The target is a DUF3343 domain-containing protein from Clostridium. Its binding site combines a helix, a strand rich in methionine and nearby loops, and the binder is a nanobody (VHH).

Target sequence: MDKYYILVFNNTHEAMKAESVCKSEKIKPTMMPTPSYITKSCGISLKVDEIQFKNVKELINNEKFTIKSIYLKDKTSYCEVSI

Starting nanobody sequence: EVQLVESGGGLVQAGDSLRLSCTASGRIIGIILMAWFRQAPGKEREFVSVIFWETGFTDYADSVRGRFSISADSAKNTVYLQMNSLKPEDTAVYYCAVYGTVAGDGDDPGDLSFHWGQGTQVTVSS

This is the structural model for those sequences.
Amino acid sequence: MDKYYILVFNNTHEAMKAESVCKSEKIKPTMMPTPSYITKSCGISLKVDEIQFKNVKELINNEKFTIKSIYLKDKTSYCEVSI
Amino acid sequence: EVQLVESGGGLVQAGDSLRLSCTASGRIIGIILMAWFRQAPGKEREFVSVIFWETGFTDYADSVRGRFSISADSAKNTVYLQMNSLKPEDTAVYYCAVYGTVAGDGDDPGDLSFHWGQGTQVTVSS
Repeated sequence: MDKYYILVFNNTHEAMKAESVCKSEKIKPTMMPTPSYITKSCGISLKVDEIQFKNVKELINNEKFTIKSIYLKDKTSYCEVSI
Repeated sequence: EVQLVESGGGLVQAGDSLRLSCTASGRIIGIILMAWFRQAPGKEREFVSVIFWETGFTDYADSVRGRFSISADSAKNTVYLQMNSLKPEDTAVYYCAVYGTVAGDGDDPGDLSFHWGQGTQVTVSS
């Protein structure tokens, strides 16, 4: 699949906490450069594959870590998503 | 098992330049990124700059953009921070960080971790 989600953060501390929480739940995100079209955020984002995103969404909804925004990347297109 | 050794800190005057370096050693094998952070007395540690190893993508905190430059020598697992036009407000302990995988200690393939240096002092007098 060419789809994945990008978690965007306000600062590096929040990005690092999110990565740690995901790992403790056996979710394996990857740190990636924040895409250039996303401004006023830290330059570190998390890539999460489509299958793992439902578990990540549960962590966010239960306030296990804080994010700024979420984008769905599909090949050459992207869109911000709401949860 | 992973060590980060920062160097290049010191006391300089406003307007001077310094170049920091940091080498990741030990069993680190799969570097995703290296980064610089800093902490001034009585303040929270703040992000300074990052470089992603594979792509060479870089980013900077707004307070240092245009003055600081991050670069890497991937063959030596070394990151540099060139700090130009230094200001008294740049005074801080500068910390190096690496995000990557550690070989041979029972880590799963794909498990990634952060590692931090002990820091190097930069003091900029007016």

Residues are numbered sequentially along each chain, not by an antibody scheme. At the start, the binder's CDR2 covers the target's M32, P33, G43 and I44, while framework residues meet T12 and M16 on the helix. CDR1 and CDR3 converge on the target's M31, and CDR3 also reaches M16, E19, K23 and K28.

All structures here are computer models, and every effect on binding is predicted from them rather than measured. Each variant is built from, and compared with, the best design so far, called the template.

## Variant 1: D59M + P109W

D59M + P109W is predicted to weaken binding, so the starting design remains the template. There, D59 in CDR2 hydrogen-bonds to the backbone of the target's G43, while P109 in CDR3 has no lasting contact. Methionine is a poor hydrogen-bond acceptor, which may contribute, but the variant cannot be placed reliably and either substitution could be responsible.

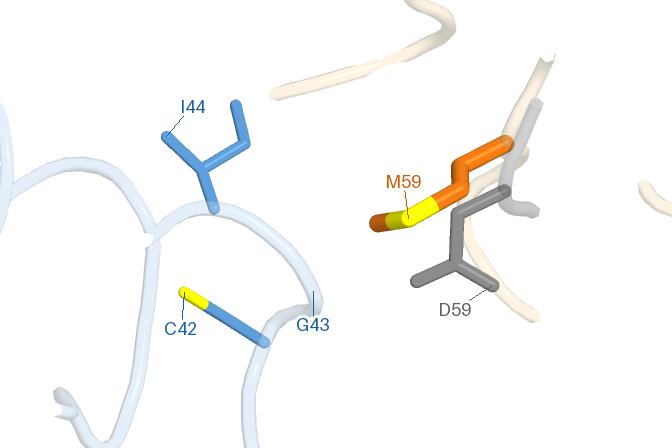
D59M beside the target's C42, G43 and I44, with the old side chain in gray, the new one in orange and target residues in blue. Only one of the repeated predictions is pictured each time, with dashes for its possible hydrogen bonds; the text follows the consensus of the predictions, so the two can differ.

## Variant 2: F114W

F114W gives a predicted gain and becomes the template. Both the old and the new ring at this CDR3 position lie against the target's M16 and M31. Flexible, polarizable methionine side chains pair well with aromatic faces, and the broader indole probably covers them more fully.

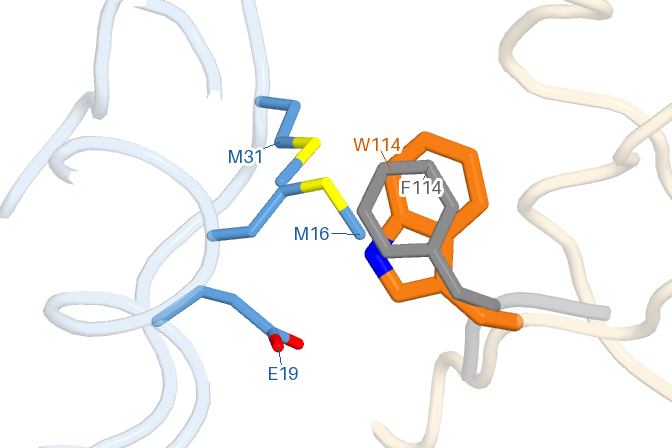
F114W with the target's M16, E19 and M31.

## Variant 3: F52W + Y99F

With F52W + Y99F, the nanobody is predicted to bind much more weakly. In the template, F52 of CDR2 rests on the target's M32, P33 and I44, while Y99 of CDR3 touches M31 and hydrogen-bonds to E19. The variant has no dependable binding geometry. Crowding by tryptophan and loss of the tyrosine hydroxyl are both plausible causes.

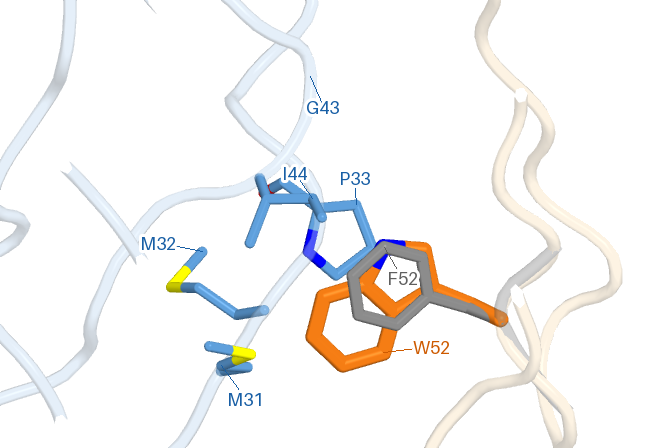
F52W, with the variant laid onto the template's pose, among the target's M31, M32, P33, G43 and I44.

## Variant 4: V50P

V50P brings a predicted loss. Valine in CDR2 contacts the target's I44, whereas proline finds no steady partner. The binder's F52 also loses I44 and its F37 loses T12, although F47 now reaches I44. Proline restricts the backbone and lacks an amide hydrogen, so it may disturb the placement of its neighbours.

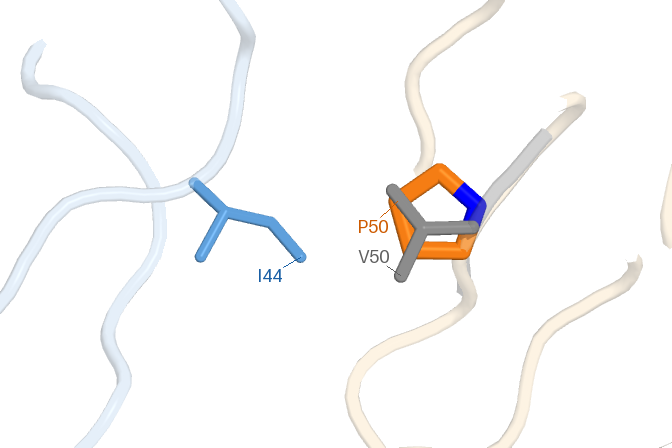
V50P next to the target's I44.

## Variant 5: D59E

The conservative substitution D59E is predicted to weaken binding. Glutamate still lies against the target's G43 but no longer hydrogen-bonds to its backbone. Since the charge is unchanged, the likely issue in this template is reach: an extra methylene carries the carboxylate out of position.

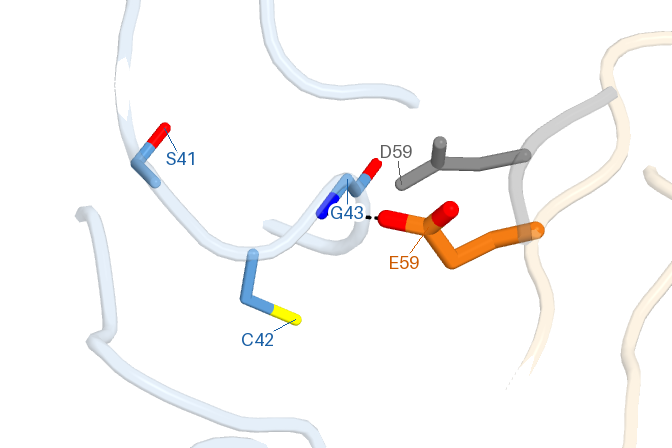
D59E alongside the target's S41, C42 and G43.

## Variant 6: G104D + S113D

G104D + S113D is predicted to strengthen binding, and both CDR3 substitutions enter the template. S113 only grazes the target's K23, whereas D113 forms a salt bridge with it. Position 104 makes no steady contact before or after, and the binder's D108 loses a salt bridge to the target's K28. The new charge pair is a reasonable explanation, though neither substitution is tested alone.

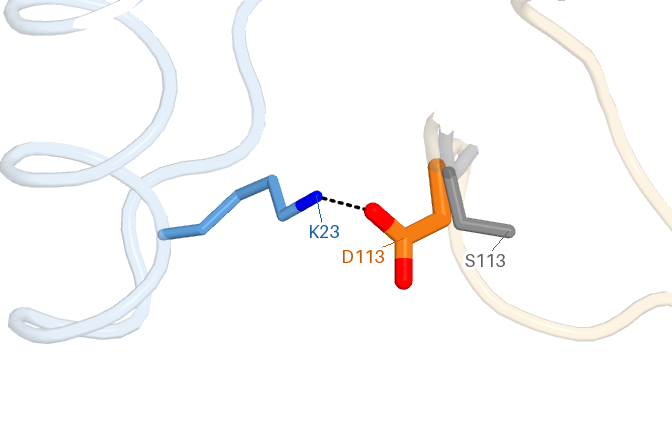
S113D and the target's K23.

## Variant 7: F52M + D108R

The F52M + D108R variant is predicted to bind more tightly and takes over as the template. M52 keeps the target's P33 and I44 but gives up M32, while position 108 has no persistent contact with either side chain.

Several binder residues adjust around them. F57 moves from P33 to C42 and I44, F47 gains M16, F37 leaves T12, and D59 loses its hydrogen bond to G43. Flexible methionine may let CDR2 settle more closely, but an effect of the charge reversal cannot be excluded.

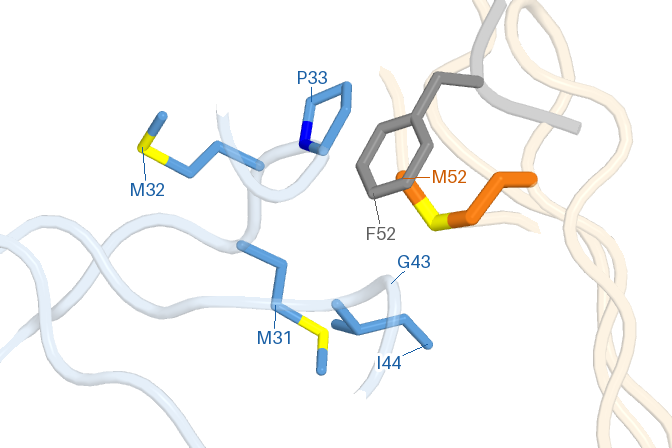
F52M among the target's M31, M32, P33, G43 and I44.

## Variant 8: V50F

A large predicted loss follows from V50F. Phenylalanine still touches the target's I44, but the binder's F57 loses C42 and I44, and D59 loses the hydrogen bond it makes in this template to the backbone of the target's T12. The ring appears too bulky for the space, keeping its own contact at its neighbours' expense.

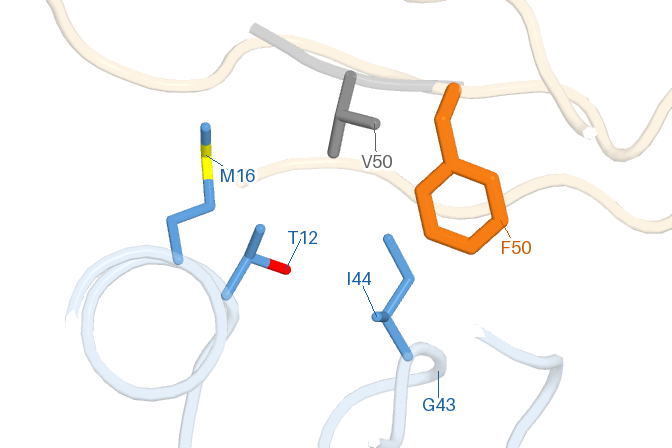
V50F with the target's T12, M16, G43 and I44.

## Variant 9: V50I + F57W

V50I + F57W leaves predicted binding about the same, and the template is retained. I50 meets the target's I44 as valine does, and W57 covers C42, G43 and I44 as phenylalanine does. Together these larger hydrophobic side chains seem to fit, but they reach no new partners.

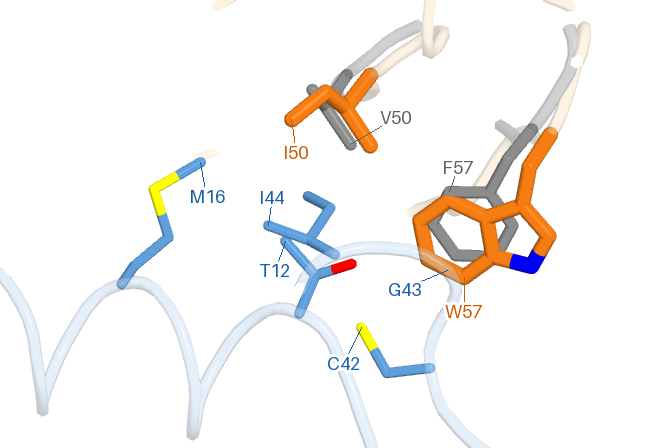
V50I and F57W near the target's T12, M16, C42, G43 and I44.

## Variant 10: Y99L + D113W

Y99L + D113W is predicted to weaken binding greatly. In the current template, Y99 lies against the target's M31 and hydrogen-bonds to its backbone, while D113 now only brushes K23. Leucine has neither the ring nor the hydroxyl, and tryptophan replaces a charge with bulk. Either could matter, and the variant's placement is too uncertain to reveal new contacts.

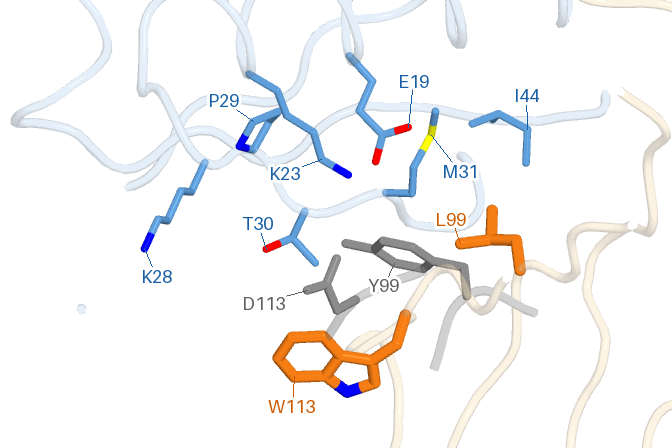
Y99L and D113W with target residues including E19, K23 and M31.

## Variant 11: L33R + Y99V

The nanobody carrying L33R + Y99V is predicted to bind far more weakly. L33 in CDR1 lightly touches the target's M31 and I44, so arginine would bring a charge close to nonpolar side chains. Valine cannot reproduce the hydrogen bond from the Y99 side chain to M31. Both explanations remain inferences, as no reliable arrangement emerges for this complex.

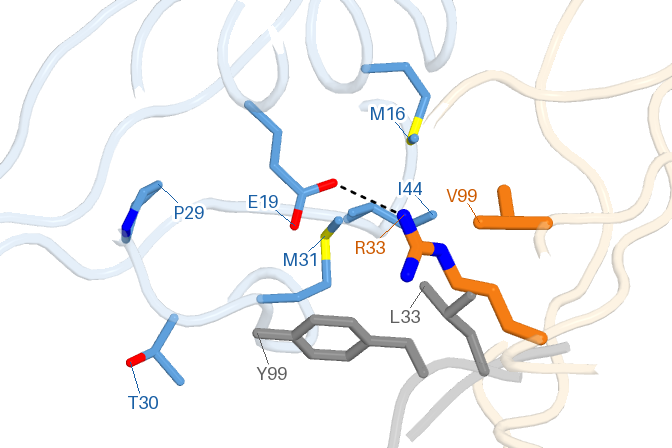
L33R and Y99V with target residues including M16, E19, M31 and I44.

## Variant 12: T55I + D59W

T55I + D59W produces a large predicted loss. In CDR2, I55 makes fuller contact with the target's P33 than threonine does, while W59 lies on C42 and G43 and forfeits the aspartate's hydrogen bonds to T12.

Elsewhere in the binder, M52 trades I44 for M32, F57 trades C42 for P33, F47 loses M16 and Y99 gains a hydrogen bond to E19. The new contacts apparently do not compensate for those displaced.

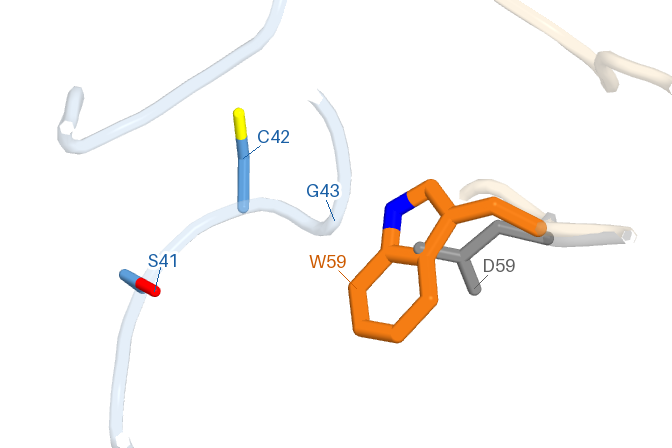
D59W, with the template laid onto the variant's pose, beside the target's S41, C42 and G43.

## Variant 13: V50N

V50N is predicted to weaken binding. Asparagine leaves the target's I44 to contact and hydrogen-bond with T12. The binder's F57 also loses I44, although L33 gains it. An amide must shed water to enter an interface, and its new hydrogen bond probably repays less than valine's nonpolar contact provides.

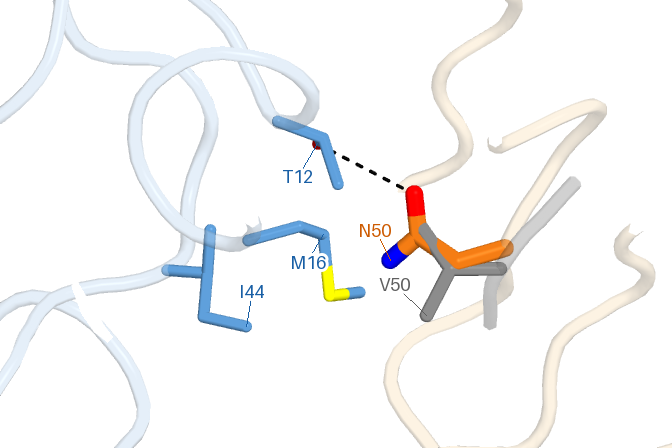
V50N with the target's T12, M16 and I44.

## Variant 14: D59G + D111K

For D59G + D111K, the predicted loss is large. Glycine removes the side chain that hydrogen-bonds to the target's T12, and lysine puts a positive charge where D111 of CDR3 skims the target's K28. Lost hydrogen bonding and charge repulsion could both contribute, but the variant's orientation on the target is unresolved.

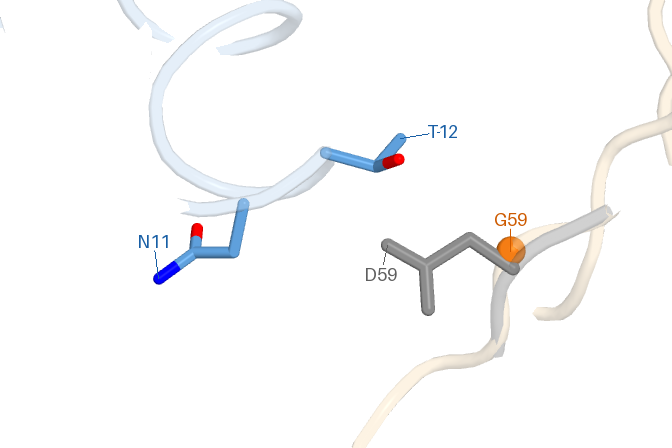
D59G, with the variant laid onto the template's pose, near the target's N11 and T12.

## Variant 15: D111A + D113L

D111A + D113L is predicted to bind much more weakly. The aspartates have only glancing contacts with the target's K28 and K23, respectively, and their replacements have no steady ones. These small changes do not explain so large an effect. Longer-range attraction between the acidic loop and the lysines may be involved.

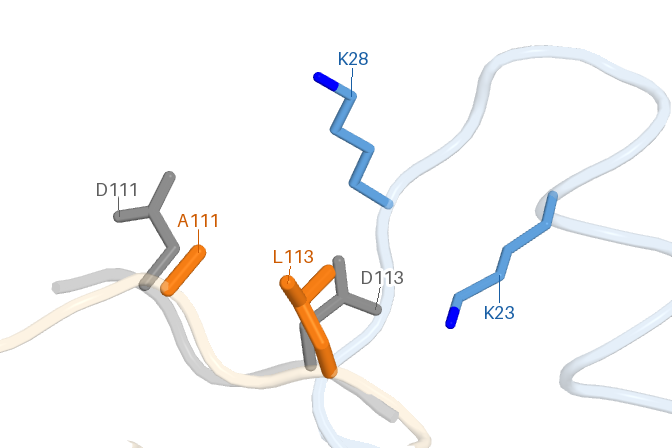
D111A and D113L with the target's K23 and K28.

## Variant 16: I32K + L33F

The CDR1 pair I32K + L33F is predicted to weaken binding sharply. Both original residues sit at the fringe of the target's M31, and L33 also borders I44. The variant yields no trustworthy pose, so its contacts offer no explanation, though added charge or bulk may fit poorly beside this hydrophobic patch.

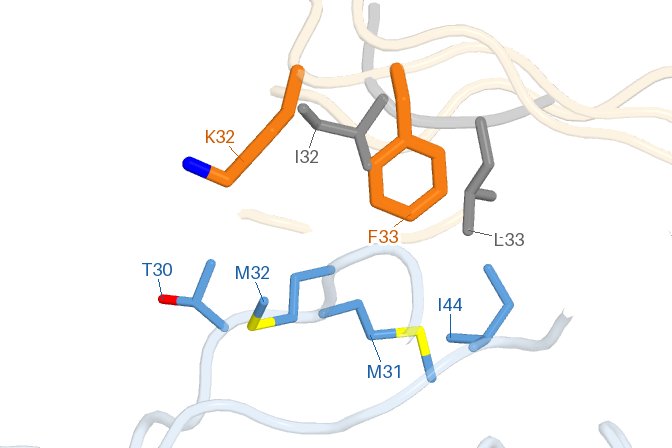
I32K and L33F near the target's T30, M31, M32 and I44.

## Variant 17: F57L + D59E

Predicted binding is essentially unchanged by F57L + D59E, and the template stays. The binder shifts: position 57 leaves the target's C42, G43 and I44 for P33, and position 59 exchanges its hydrogen bonds to T12 for contact with G43.

The binder's F47 stops resting on T12 and M16 but gains a backbone hydrogen bond to T12. Its M52 loses I44, while L33 reaches P33 and F37 reaches T12. This rearrangement may explain why glutamate is tolerated here despite its predicted cost in an earlier template.

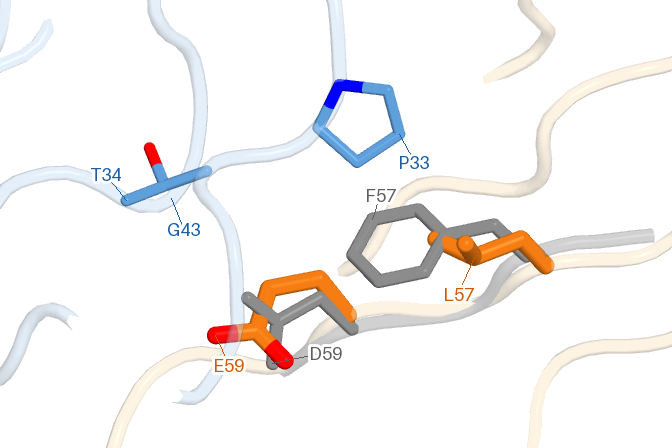
F57L and D59E, with the template laid onto the variant's pose, beside the target's P33, T34 and G43.

## Variant 18: L112D + D113G

L112D + D113G makes little difference to predicted binding and is not adopted. L112 has marginal contact with the target's K28 and T30, whereas D112 settles against T30. G113 loses the faint contact with K23, and the binder's D59 loses its hydrogen bond to the T12 backbone. The loop keeps its net charge, which may make the exchange tolerable.

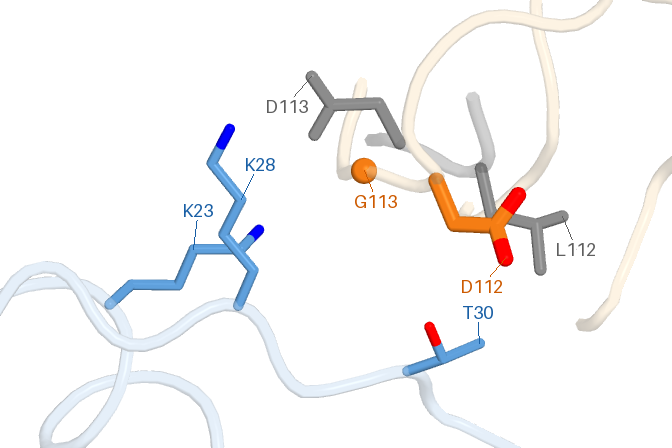
L112D and D113G with the target's K23, K28 and T30.

## The final design and what the target favors

The best design overall is variant 7, which carries F52M + G104D + D108R + S113D + F114W. It is predicted to bind far more tightly than the starting nanobody, with moderate confidence in its modelled interface.

Final sequence: EVQLVESGGGLVQAGDSLRLSCTASGRIIGIILMAWFRQAPGKEREFVSVIMWETGFTDYADSVRGRFSISADSAKNTVYLQMNSLKPEDTAVYYCAVYGTVADDGDRPGDLDWHWGQGTQVTVSS

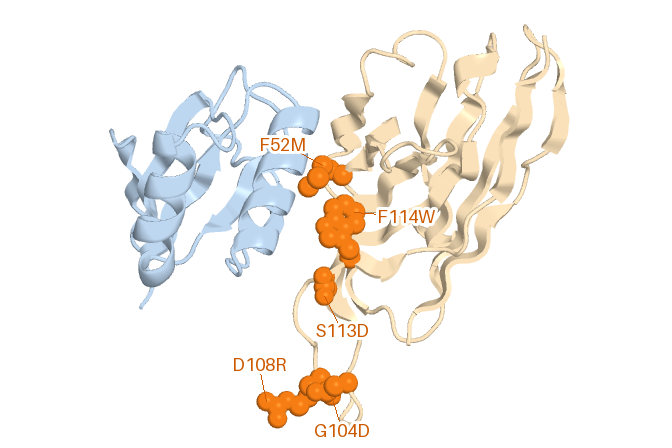
The final complex, with the target in pale blue, the binder in pale orange and side chains that differ from the start as orange spheres.

The predictions favor closely fitted hydrophobic cover for the target's M16, M31, P33 and I44. Tryptophan at binder position 114 is the only individually demonstrated predicted gain; in the final model it spans M16 and M31 and hydrogen-bonds to E19. F47 covers the target's T12 and M16, while M52 and F57 meet I44, with some latitude at 57. Position 50 suits a modest aliphatic side chain, valine or possibly isoleucine, and disfavors proline, phenylalanine and asparagine.

Among polar groups, the models favor keeping the binder's Y99 against the M31 backbone and D59 against T12, although Y99 is only ever changed alongside another residue and glutamate can serve at 59 in a shifted pose. Negative charge around binder positions 111 to 113 appears to suit the target's K23 and K28, even if its exact location can vary. Combinations that strip this charge, replace Y99, remove the carboxylate at 59, or add bulk or positive charge at 32 and 33 all bring predicted losses and are best avoided.